Shaping an antibody Fv against a putative tautomerase

How can an antibody grip a surface that mixes charged and polar side chains with residues that offer little more than backbone? This site on a putative tautomerase from Pseudomonadota poses that problem along a helix and the loop before it. Polar groups need partners when buried, while glycine and alanine call for a close fit.

Target sequence: MPHVIIKLYAGRSEAQKHQIAEAVAQAVMASAGSSEAAVSVSIEDVDPEHWNEKVFEPDIRARAETLYKKPGYEPK

Starting Fv: VH: QVQLVQSGAEVKKPGASVKVSCKASGYTFLLSLINWMRQAPGQGLEWMGWIYPKSGRKTYADKFQGRVTFTLDTSISTAYMELSRLRSDDTAVYYCARETYDITTGEYDMIWGQGTLVTVSS VL: DVVMTQSPLSLPVTLGQPASISCRSSQSLDTGDGISQLHWYLQKPGQSPQLLIYEASKRYSGVPDRFSGSGSGTDFTLKISRVEAEDVGVYYCMQDFKSSRTFGQGTKLEIK

Folding the sequences together gives this model.
């Protein structure tokens, strides 16, 4: 049962976040063959000033072995 | 064309509750946020909260937490706002509004209902 | 909560002349992606509010090009290049950056 966690810079509208969640759920359904009921999507806002400590280091750098799509950026 | 048609004006006594309806047409009801606002006579706009019909996910503005409830009847594309323990300073025009964002064009939209006057007097 | 402050609160204007309305927020409304979550509404007498400008500078469909928005961060401006009789009403800014949305106090535009 897929669960997708999306972390974003804070400030996107609730209307846009709902559209992001719907689009992501549809992509997972199409690619993994999951039912709509089996897919869940959460969205967490992250202050840009805390991106490296809350996202990049723990979720990207520290988990490189499970990272199937790499970012095209490096932290400052 | 997008339309939001609200229920008629109401007169209530202090301590009562009111339930305002907002019937939507011209779009996919489940896939757009519904906002609730109010405007006291001669005053500015005040946001009360929103609900996303597909999930039932909602947020109430802090001022109204504990007194306001948003509900839905998706079979008739209708949203409801109920405000309890009414006071005279709850006298206002209450609005629903449909909010959307188009991910292909980046266009934001907010279409308002006609408003519902709620008068609270003893 | 984000506090939105408009000035002026009352704006008498001669027909055909420009008008300018300021909106200031207590904190930045900029996303990390170059978008400002600030919208402008007009409430004409006896009507519901209508969207004019979204995301600080984007004109809503059907809004005349004499309306323009600008600004970023905490300071935003709505301009009307030539005021017409149909522009009378109360103008509100609204922030959409926080989960608790807030409006400015409103600016009443009227023809003198």
């Amino acid at each position: 049962m897929p669960h997708v966690i999306i972390k974003l810079y804070a400030g996107r509208s609730e209307a846009q976040k709902h559209q992001i969640a719907e689009a992501v759920a549809q992509a997972v359904m199409a690619s993994a063959g999951s039912s709509e009921a089996a897919v869940s999507v959460s969205i967490e806002d992250v202050d840009p000033e805390h991106w490296n400590e809350k996202v990049f280091e723990p979720d990207i750098r520290a988990r490189a072995e499970t990272l199937y799509k790499k970012p095209g950026y490096e932290p400052k | 064309q997008v339309q939001l048609v609200q229920s008629g004006a109401e007169v209530k006594k202090p301590g009562a509750s009111v339930k305002v309806s907002c019937k939507a047409s011209g779009y996919t009801f489940l896939l757009s946020l519904i906002n609730w606002m109010r405007q006291a006579p001669g005053q500015g706009l005040e946001w009360m909260g929103w609900i996303y019909p597909k999930s039932g996910r909602k947020t109430y503005a802090d001022k109204f937490q504990g007194r306001v409830t948003f509900t839905l009847d998706t079979s008739i594309s209708t949203a409801y706002m109920e405000l309890s323990r009414l006071r005279s300073d709850d006298t206002a025009v209450y609005y629903c509004a449909r909010e959307t964002y188009d991910i292909t064009t980046g266009e934001y939209d907010m279409i308002w209902g006609q408003g519902t006057l709620v008068t609270v007097s003893s | 909560d984000v506090v939105m402050t408009q000035s002026p609160l009352s704006l008498p204007v001669t027909l055909g002349q420009p008008a300018s309305i300021s909106c200031r927020s207590s904190q930045s409304l900029d996303t990390g992606d170059g978008i400002s979550q600030l919208h402008w509404y007009l409430q004409k007498p006896g009507q519901s509010p209508q969207l004019l400008i979204y995301e600080a500078s984007k004109r809503y469909s059907g809004v005349p090009d004499r309306f323009s928005g600008s600004g970023s961060g905490t300071d935003f401006t709505l301009k009307i290049s030539r005021v017409e009789a149909e522009d009378v009403g109360v103008y509100y800014c609204m922030q959409d950056f926080k989960s608790s949305r807030t409006f400015g106090q409103g600016t009443k535009l009227e023809i003198k």

All structures and effects on binding described here are computational predictions, not laboratory measurements. Binder residues are marked heavy or light, and unmarked residues belong to the target. Numbering runs sequentially along each chain. Each trial mutates the reference, the best design so far.

1. What does heavy L31I + light D96K do? The modelled interaction gets far weaker, and the starting design remains the reference. Heavy L31 originally grazes Q19, and light D96 rests against S13. The mutant has no reliable pose, so the charge reversal at light 96 is only a suspect.

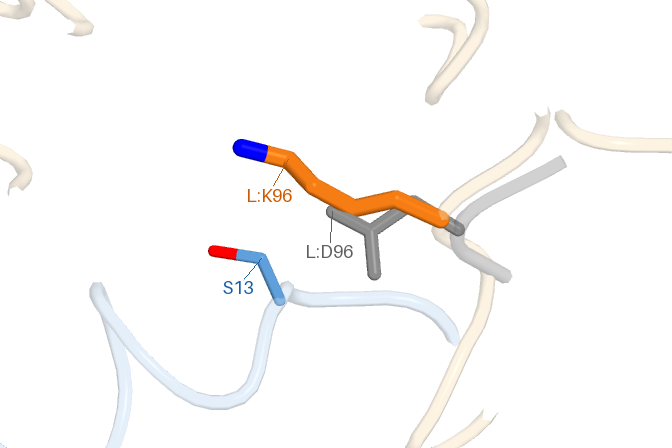
Light D96K beside S13, with the old side chain gray, the new one orange and the target's residues blue. Throughout, dashed lines are the polar contacts of just the one model drawn; the text goes by what most predictions agree on, which may be fewer bonds.

2. How does heavy L31G + heavy G106R + light T31I + light D96G fare? It is dropped, with a much weaker modelled interaction. The mutations replace the side chains touching Q19, G11 and S13, and add a charge at heavy 106, which has no consistent target contact. Glycine may also loosen the loops, but no dependable pose is available to show the cause.

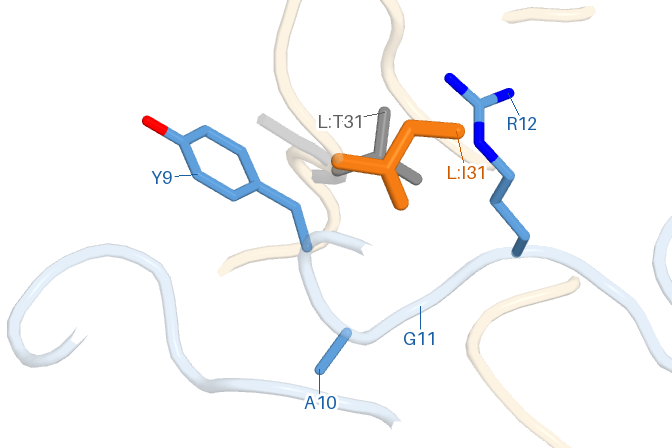
Light T31I with Y9, A10, G11 and R12.

3. What follows from heavy I103L alone? The modelled interaction gets stronger, and this design becomes the reference. In CDR-H3, isoleucine lies against Q19, whereas leucine reaches I20 as well. Heavy L31 also gains contact with E22. Leucine branches farther from the backbone, which probably fits the same nonpolar bulk better against the helix.

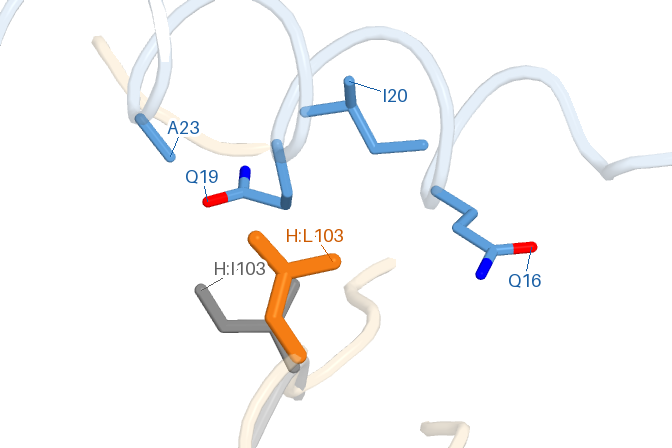
Heavy I103L with Q16, Q19, I20 and A23.

4. Does light D96N change anything? It weakens the modelled interaction and is not kept. Aspartate sits against S13, but asparagine only brushes it. Heavy W50 gains contact with H18, while heavy L33 loses it and heavy K54 stops packing against E22. Since aspartate and asparagine are similar in shape, the negative charge seems to matter.

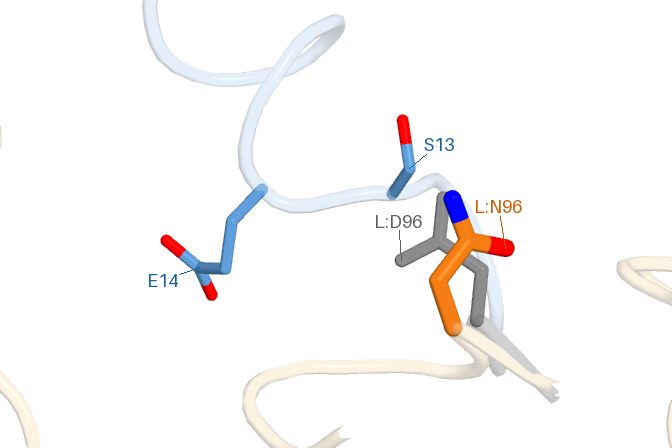
Light D96N with S13 and E14.

5. What about heavy L33I + heavy R57K + light T31I + light D96Q? The reference stays, as the modelled interaction becomes far weaker. Before mutation, heavy L33 nestles among E14, A15 and H18, while heavy R57 forms a salt bridge with E14 and a hydrogen bond to H18. The mutant cannot be placed reliably. Losing light D96 may contribute again, but its share is unknown.

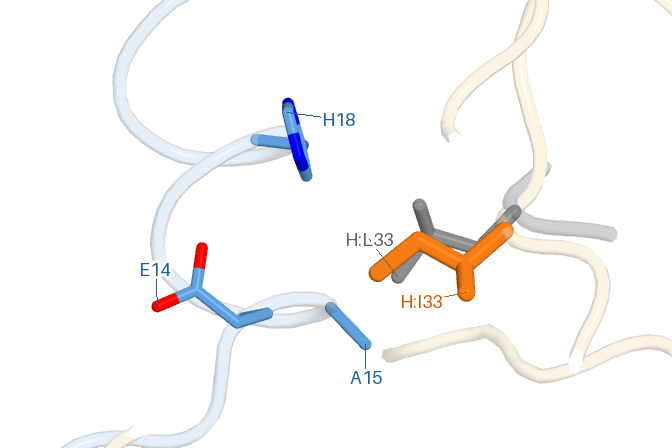
Heavy L33I with E14, A15 and H18.

6. What is the effect of light G32Q? The modelled interaction stays about the same, so the reference is retained. Glycine skims Y9, A10 and P48, whereas glutamine settles against Y9 and P48. Light F97 meanwhile loses contact with A10, which may offset the gain.

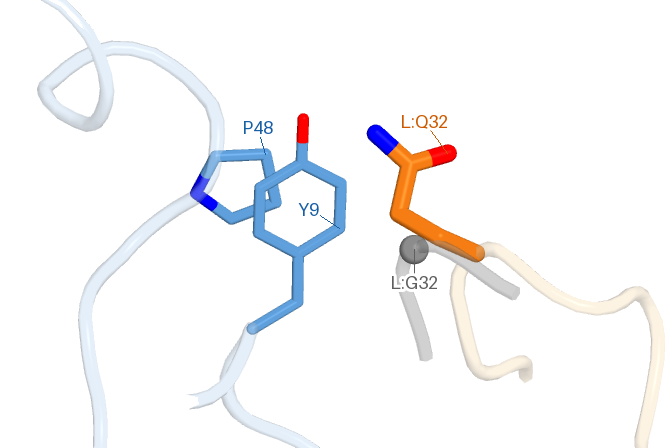
Light G32Q with Y9 and P48.

7. Where does heavy R57Y + heavy Y101F + heavy L103I + light F97L lead? To a much weaker modelled interaction, and the set is discarded. It removes the charge paired with E14, the tyrosine hydroxyl at heavy 101, the leucine reaching I20 and the ring covering A10 and G11. No trustworthy pose emerges, and these losses cannot be weighed separately.

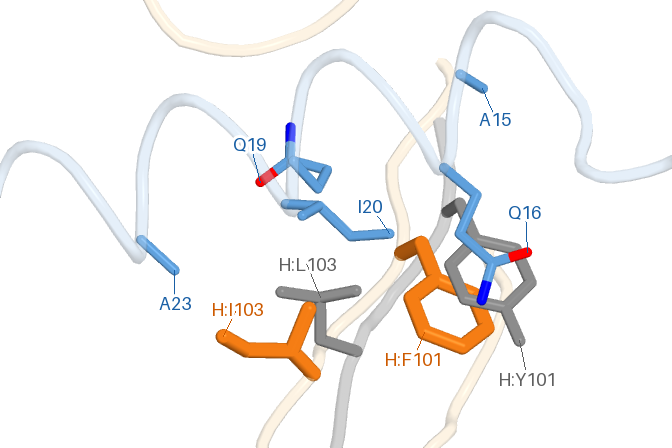
Heavy L103I + heavy Y101F with A15, Q16, Q19, I20 and A23.

8. What comes of heavy L31I + light G32Q + light F97R + light K98G? Together they strengthen the modelled interaction, and all enter the reference. Heavy I31 keeps a backbone hydrogen bond to Q19 but leaves E22, and light Q32 again meets Y9 and P48. Light R97 still covers G11 and trades packing against A10 for a hydrogen bond to its backbone. Light G98 grazes R12 and E14, where lysine makes no lasting contact. Elsewhere, heavy W50 replaces heavy L33 against H18, and light D96 eases away from S13. Glycine may let CDR-L3 approach more closely, but no single mutation can take the credit.

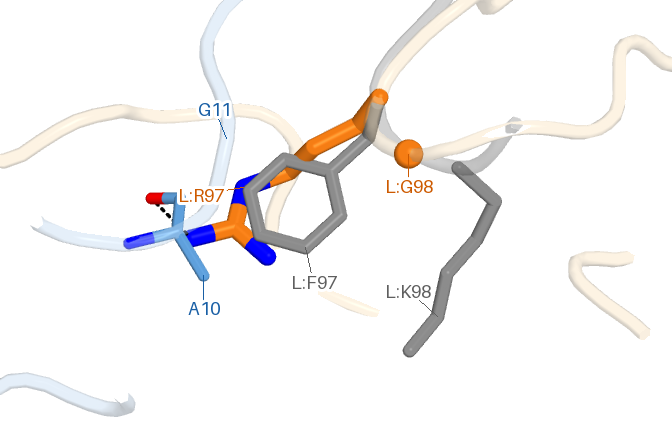
Light F97R + light K98G with A10 and G11.

9. How does heavy L33M + heavy R57H compare? The modelled interaction is essentially unchanged, and neither mutation is carried forward. Methionine covers E14 and A15 as leucine does. Histidine gives up the salt bridge with E14 but hydrogen-bonds to H18, so one polar contact may compensate for the other.

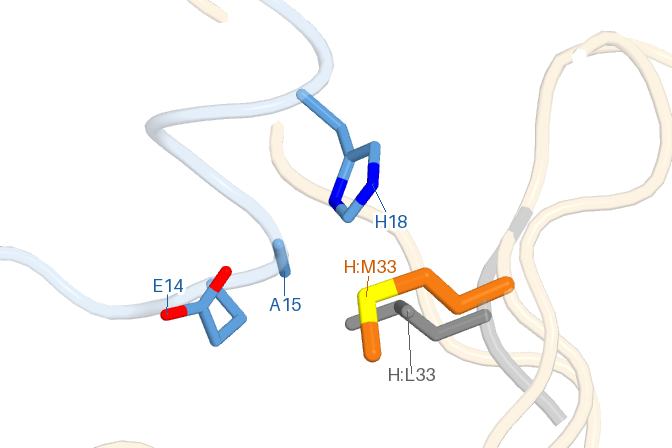
Heavy L33M with E14, A15 and H18.

10. What happens with heavy Y52R + heavy K54P + heavy R57K + light G98T? The modelled interaction weakens sharply, leaving the reference in place. There, heavy Y52 leans on H18, heavy K54 pairs with E22 and E36, and heavy R57 pairs with E14. Proline cannot form salt bridges and may distort CDR-H2, while threonine may crowd the target near R12. Without a credible mutant pose, these remain conjectures.

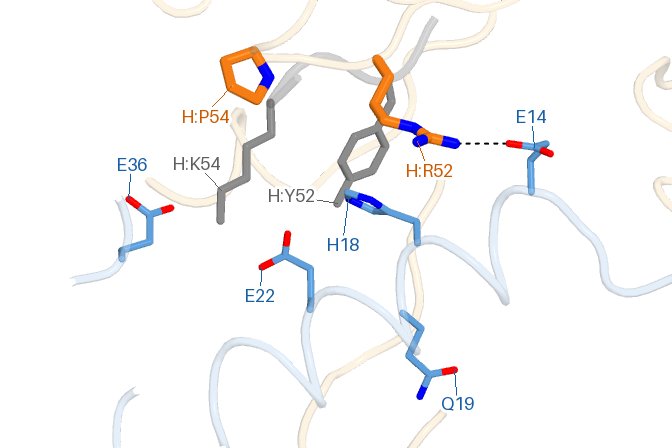
Heavy Y52R + heavy K54P with E14, H18, Q19, E22 and E36.

11. And heavy L33I + heavy L103I + light D96Q + light R97F? A far weaker modelled interaction results, and the set is left behind. The mutant has no well-defined pose to explain this. Trials 3 and 4 cast suspicion on losing heavy L103 and light D96, but the effects of the other mutations are unresolved here.

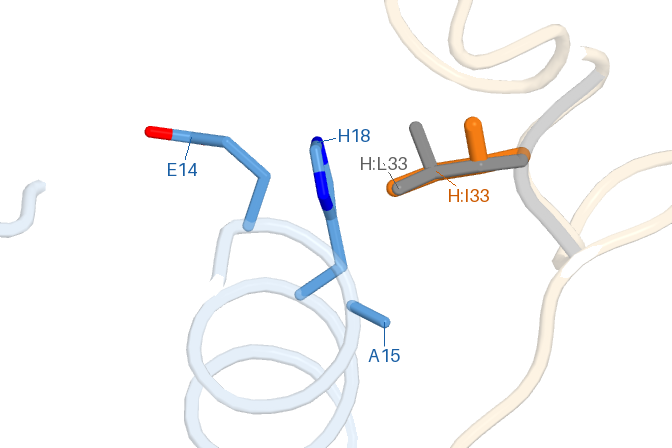
Heavy L33I with E14, A15 and H18.

12. What does heavy Y52F + light Q37M + light G98S + light S99D bring? The modelled interaction gets much weaker, so the reference holds. The binder shifts: heavy F52 touches E22 as well as H18, light S98 brushes S13, and light D99 lies against S13 and E14, bonding to the latter's backbone. However, methionine loses the hydrogen bond from light Q37 to the G11 backbone. Heavy I31, heavy L33 and heavy E99 also lose their contacts with Q19, E14 and A15, respectively. The new contacts apparently fail to repay these losses.

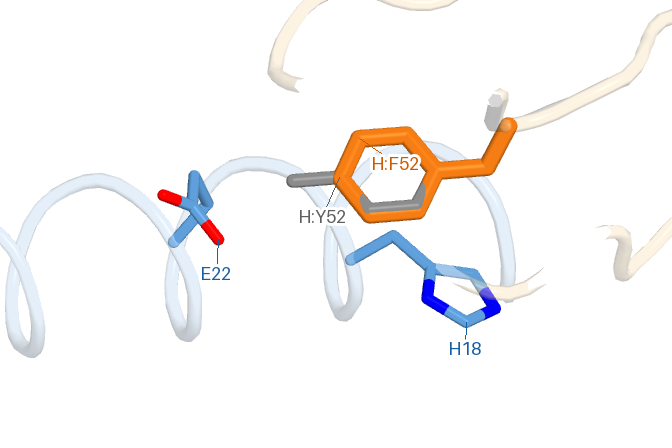
Heavy Y52F with H18 and E22, the old binder overlaid on the new pose.

13. How does the design respond to heavy W50Y + light Q32W? Its modelled interaction grows stronger, and both mutations join the reference. Heavy Y50 preserves tryptophan's packing against E14 and H18 and adds hydrogen bonds to them. Light W32 keeps Y9 but leaves P48. Heavy L33 and heavy R57 now press against H18, and light Q37 bonds to Q16. A ring bearing a hydroxyl plausibly suits this polar patch, though neither mutation is tested alone.

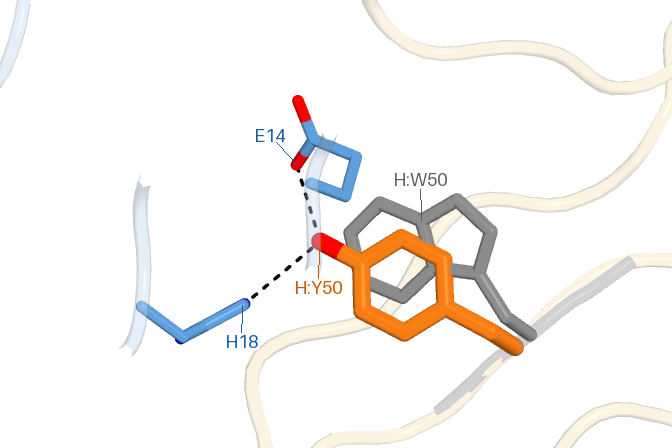
Heavy W50Y with E14 and H18.

14. What does light R97F do by itself? It makes the modelled interaction stronger and is adopted. Arginine's hydrogen bond to the A10 backbone gives way to a ring lying across A10 and G11, and light G98 gains a backbone-to-backbone hydrogen bond with G11. A flat ring seems to suit these small residues, which suggests that trial 8 gains in spite of its arginine.

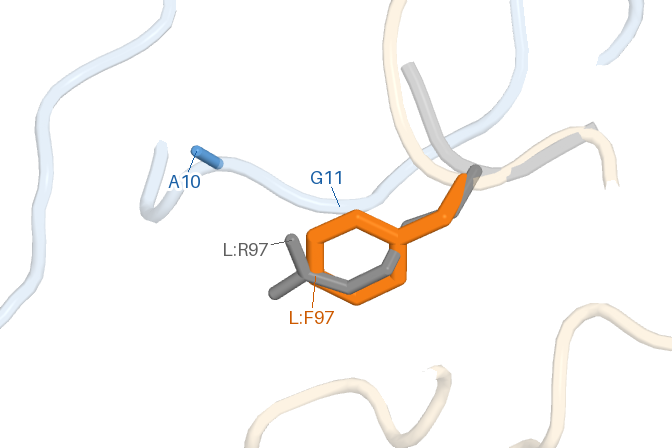
Light R97F with A10 and G11.

15. What results from heavy Y101D? The modelled interaction gets weaker, and the reference keeps its tyrosine. Aspartate still touches A15 and Q16 and even hydrogen-bonds to Q16. Yet heavy L103 trades Q19 for Q16, and light G98 loses a backbone hydrogen bond with R12. The added bond probably cannot offset losing a broad ring and partly burying a charge.

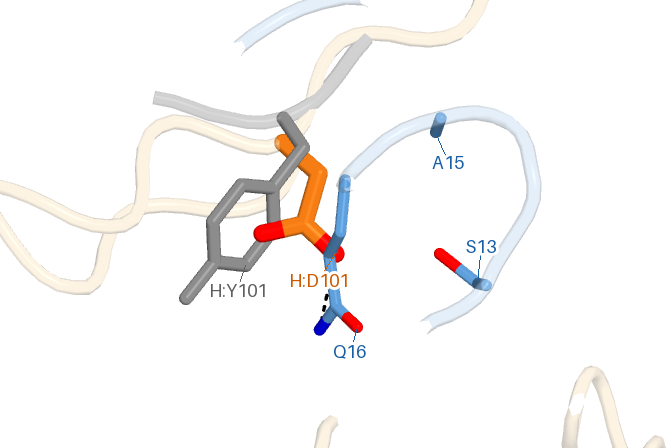
Heavy Y101D with S13, A15 and Q16.

The best design overall comes from trial 14, with a modelled interaction far stronger than at the start. It carries heavy L31I + heavy W50Y + heavy I103L + light G32W + light K98G.

Final Fv: VH: QVQLVQSGAEVKKPGASVKVSCKASGYTFLISLINWMRQAPGQGLEWMGYIYPKSGRKTYADKFQGRVTFTLDTSISTAYMELSRLRSDDTAVYYCARETYDLTTGEYDMIWGQGTLVTVSS VL: DVVMTQSPLSLPVTLGQPASISCRSSQSLDTWDGISQLHWYLQKPGQSPQLLIYEASKRYSGVPDRFSGSGSGTDFTLKISRVEAEDVGVYYCMQDFGSSRTFGQGTKLEIK

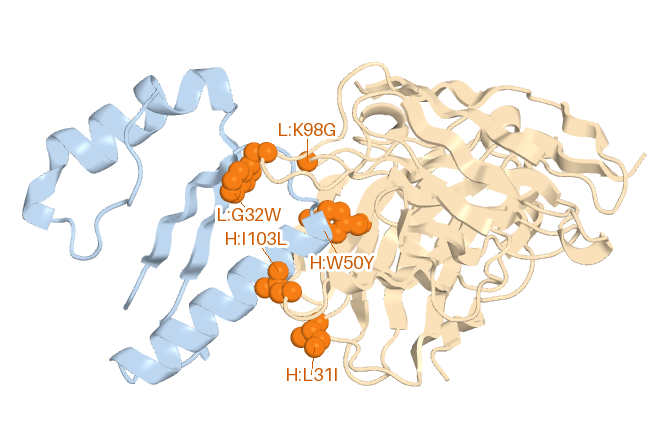
The whole final complex, with the target pale blue, the binder pale orange and side chains that differ from the start as orange spheres.

What does this target want from a binder? Along the helix, the predictions favor close packing with polar partners alongside: leucine at heavy 103 against Q19 and I20, tyrosine at heavy 101 over A15 and Q16, and probably tyrosine at heavy 50 bonding to E14 and H18. Heavy L33 and heavy Y52 add packing, while heavy K54 and heavy R57 supply positive charges for the glutamates, although the arginine appears replaceable in at least one combination.

Around the target's loop, the predictions favor phenylalanine at light 97 over A10 and G11, and aspartate at light 96 beside S13. With less direct support, they also favor light Q37 and light G98 bonding to the backbone, light W32 against Y9, and light D33 paired with R12. They argue against neutralizing light 96, exchanging the rings at heavy 101 or light 97 for the charged residues tried, and assuming that a similar side chain or an extra hydrogen bond is harmless.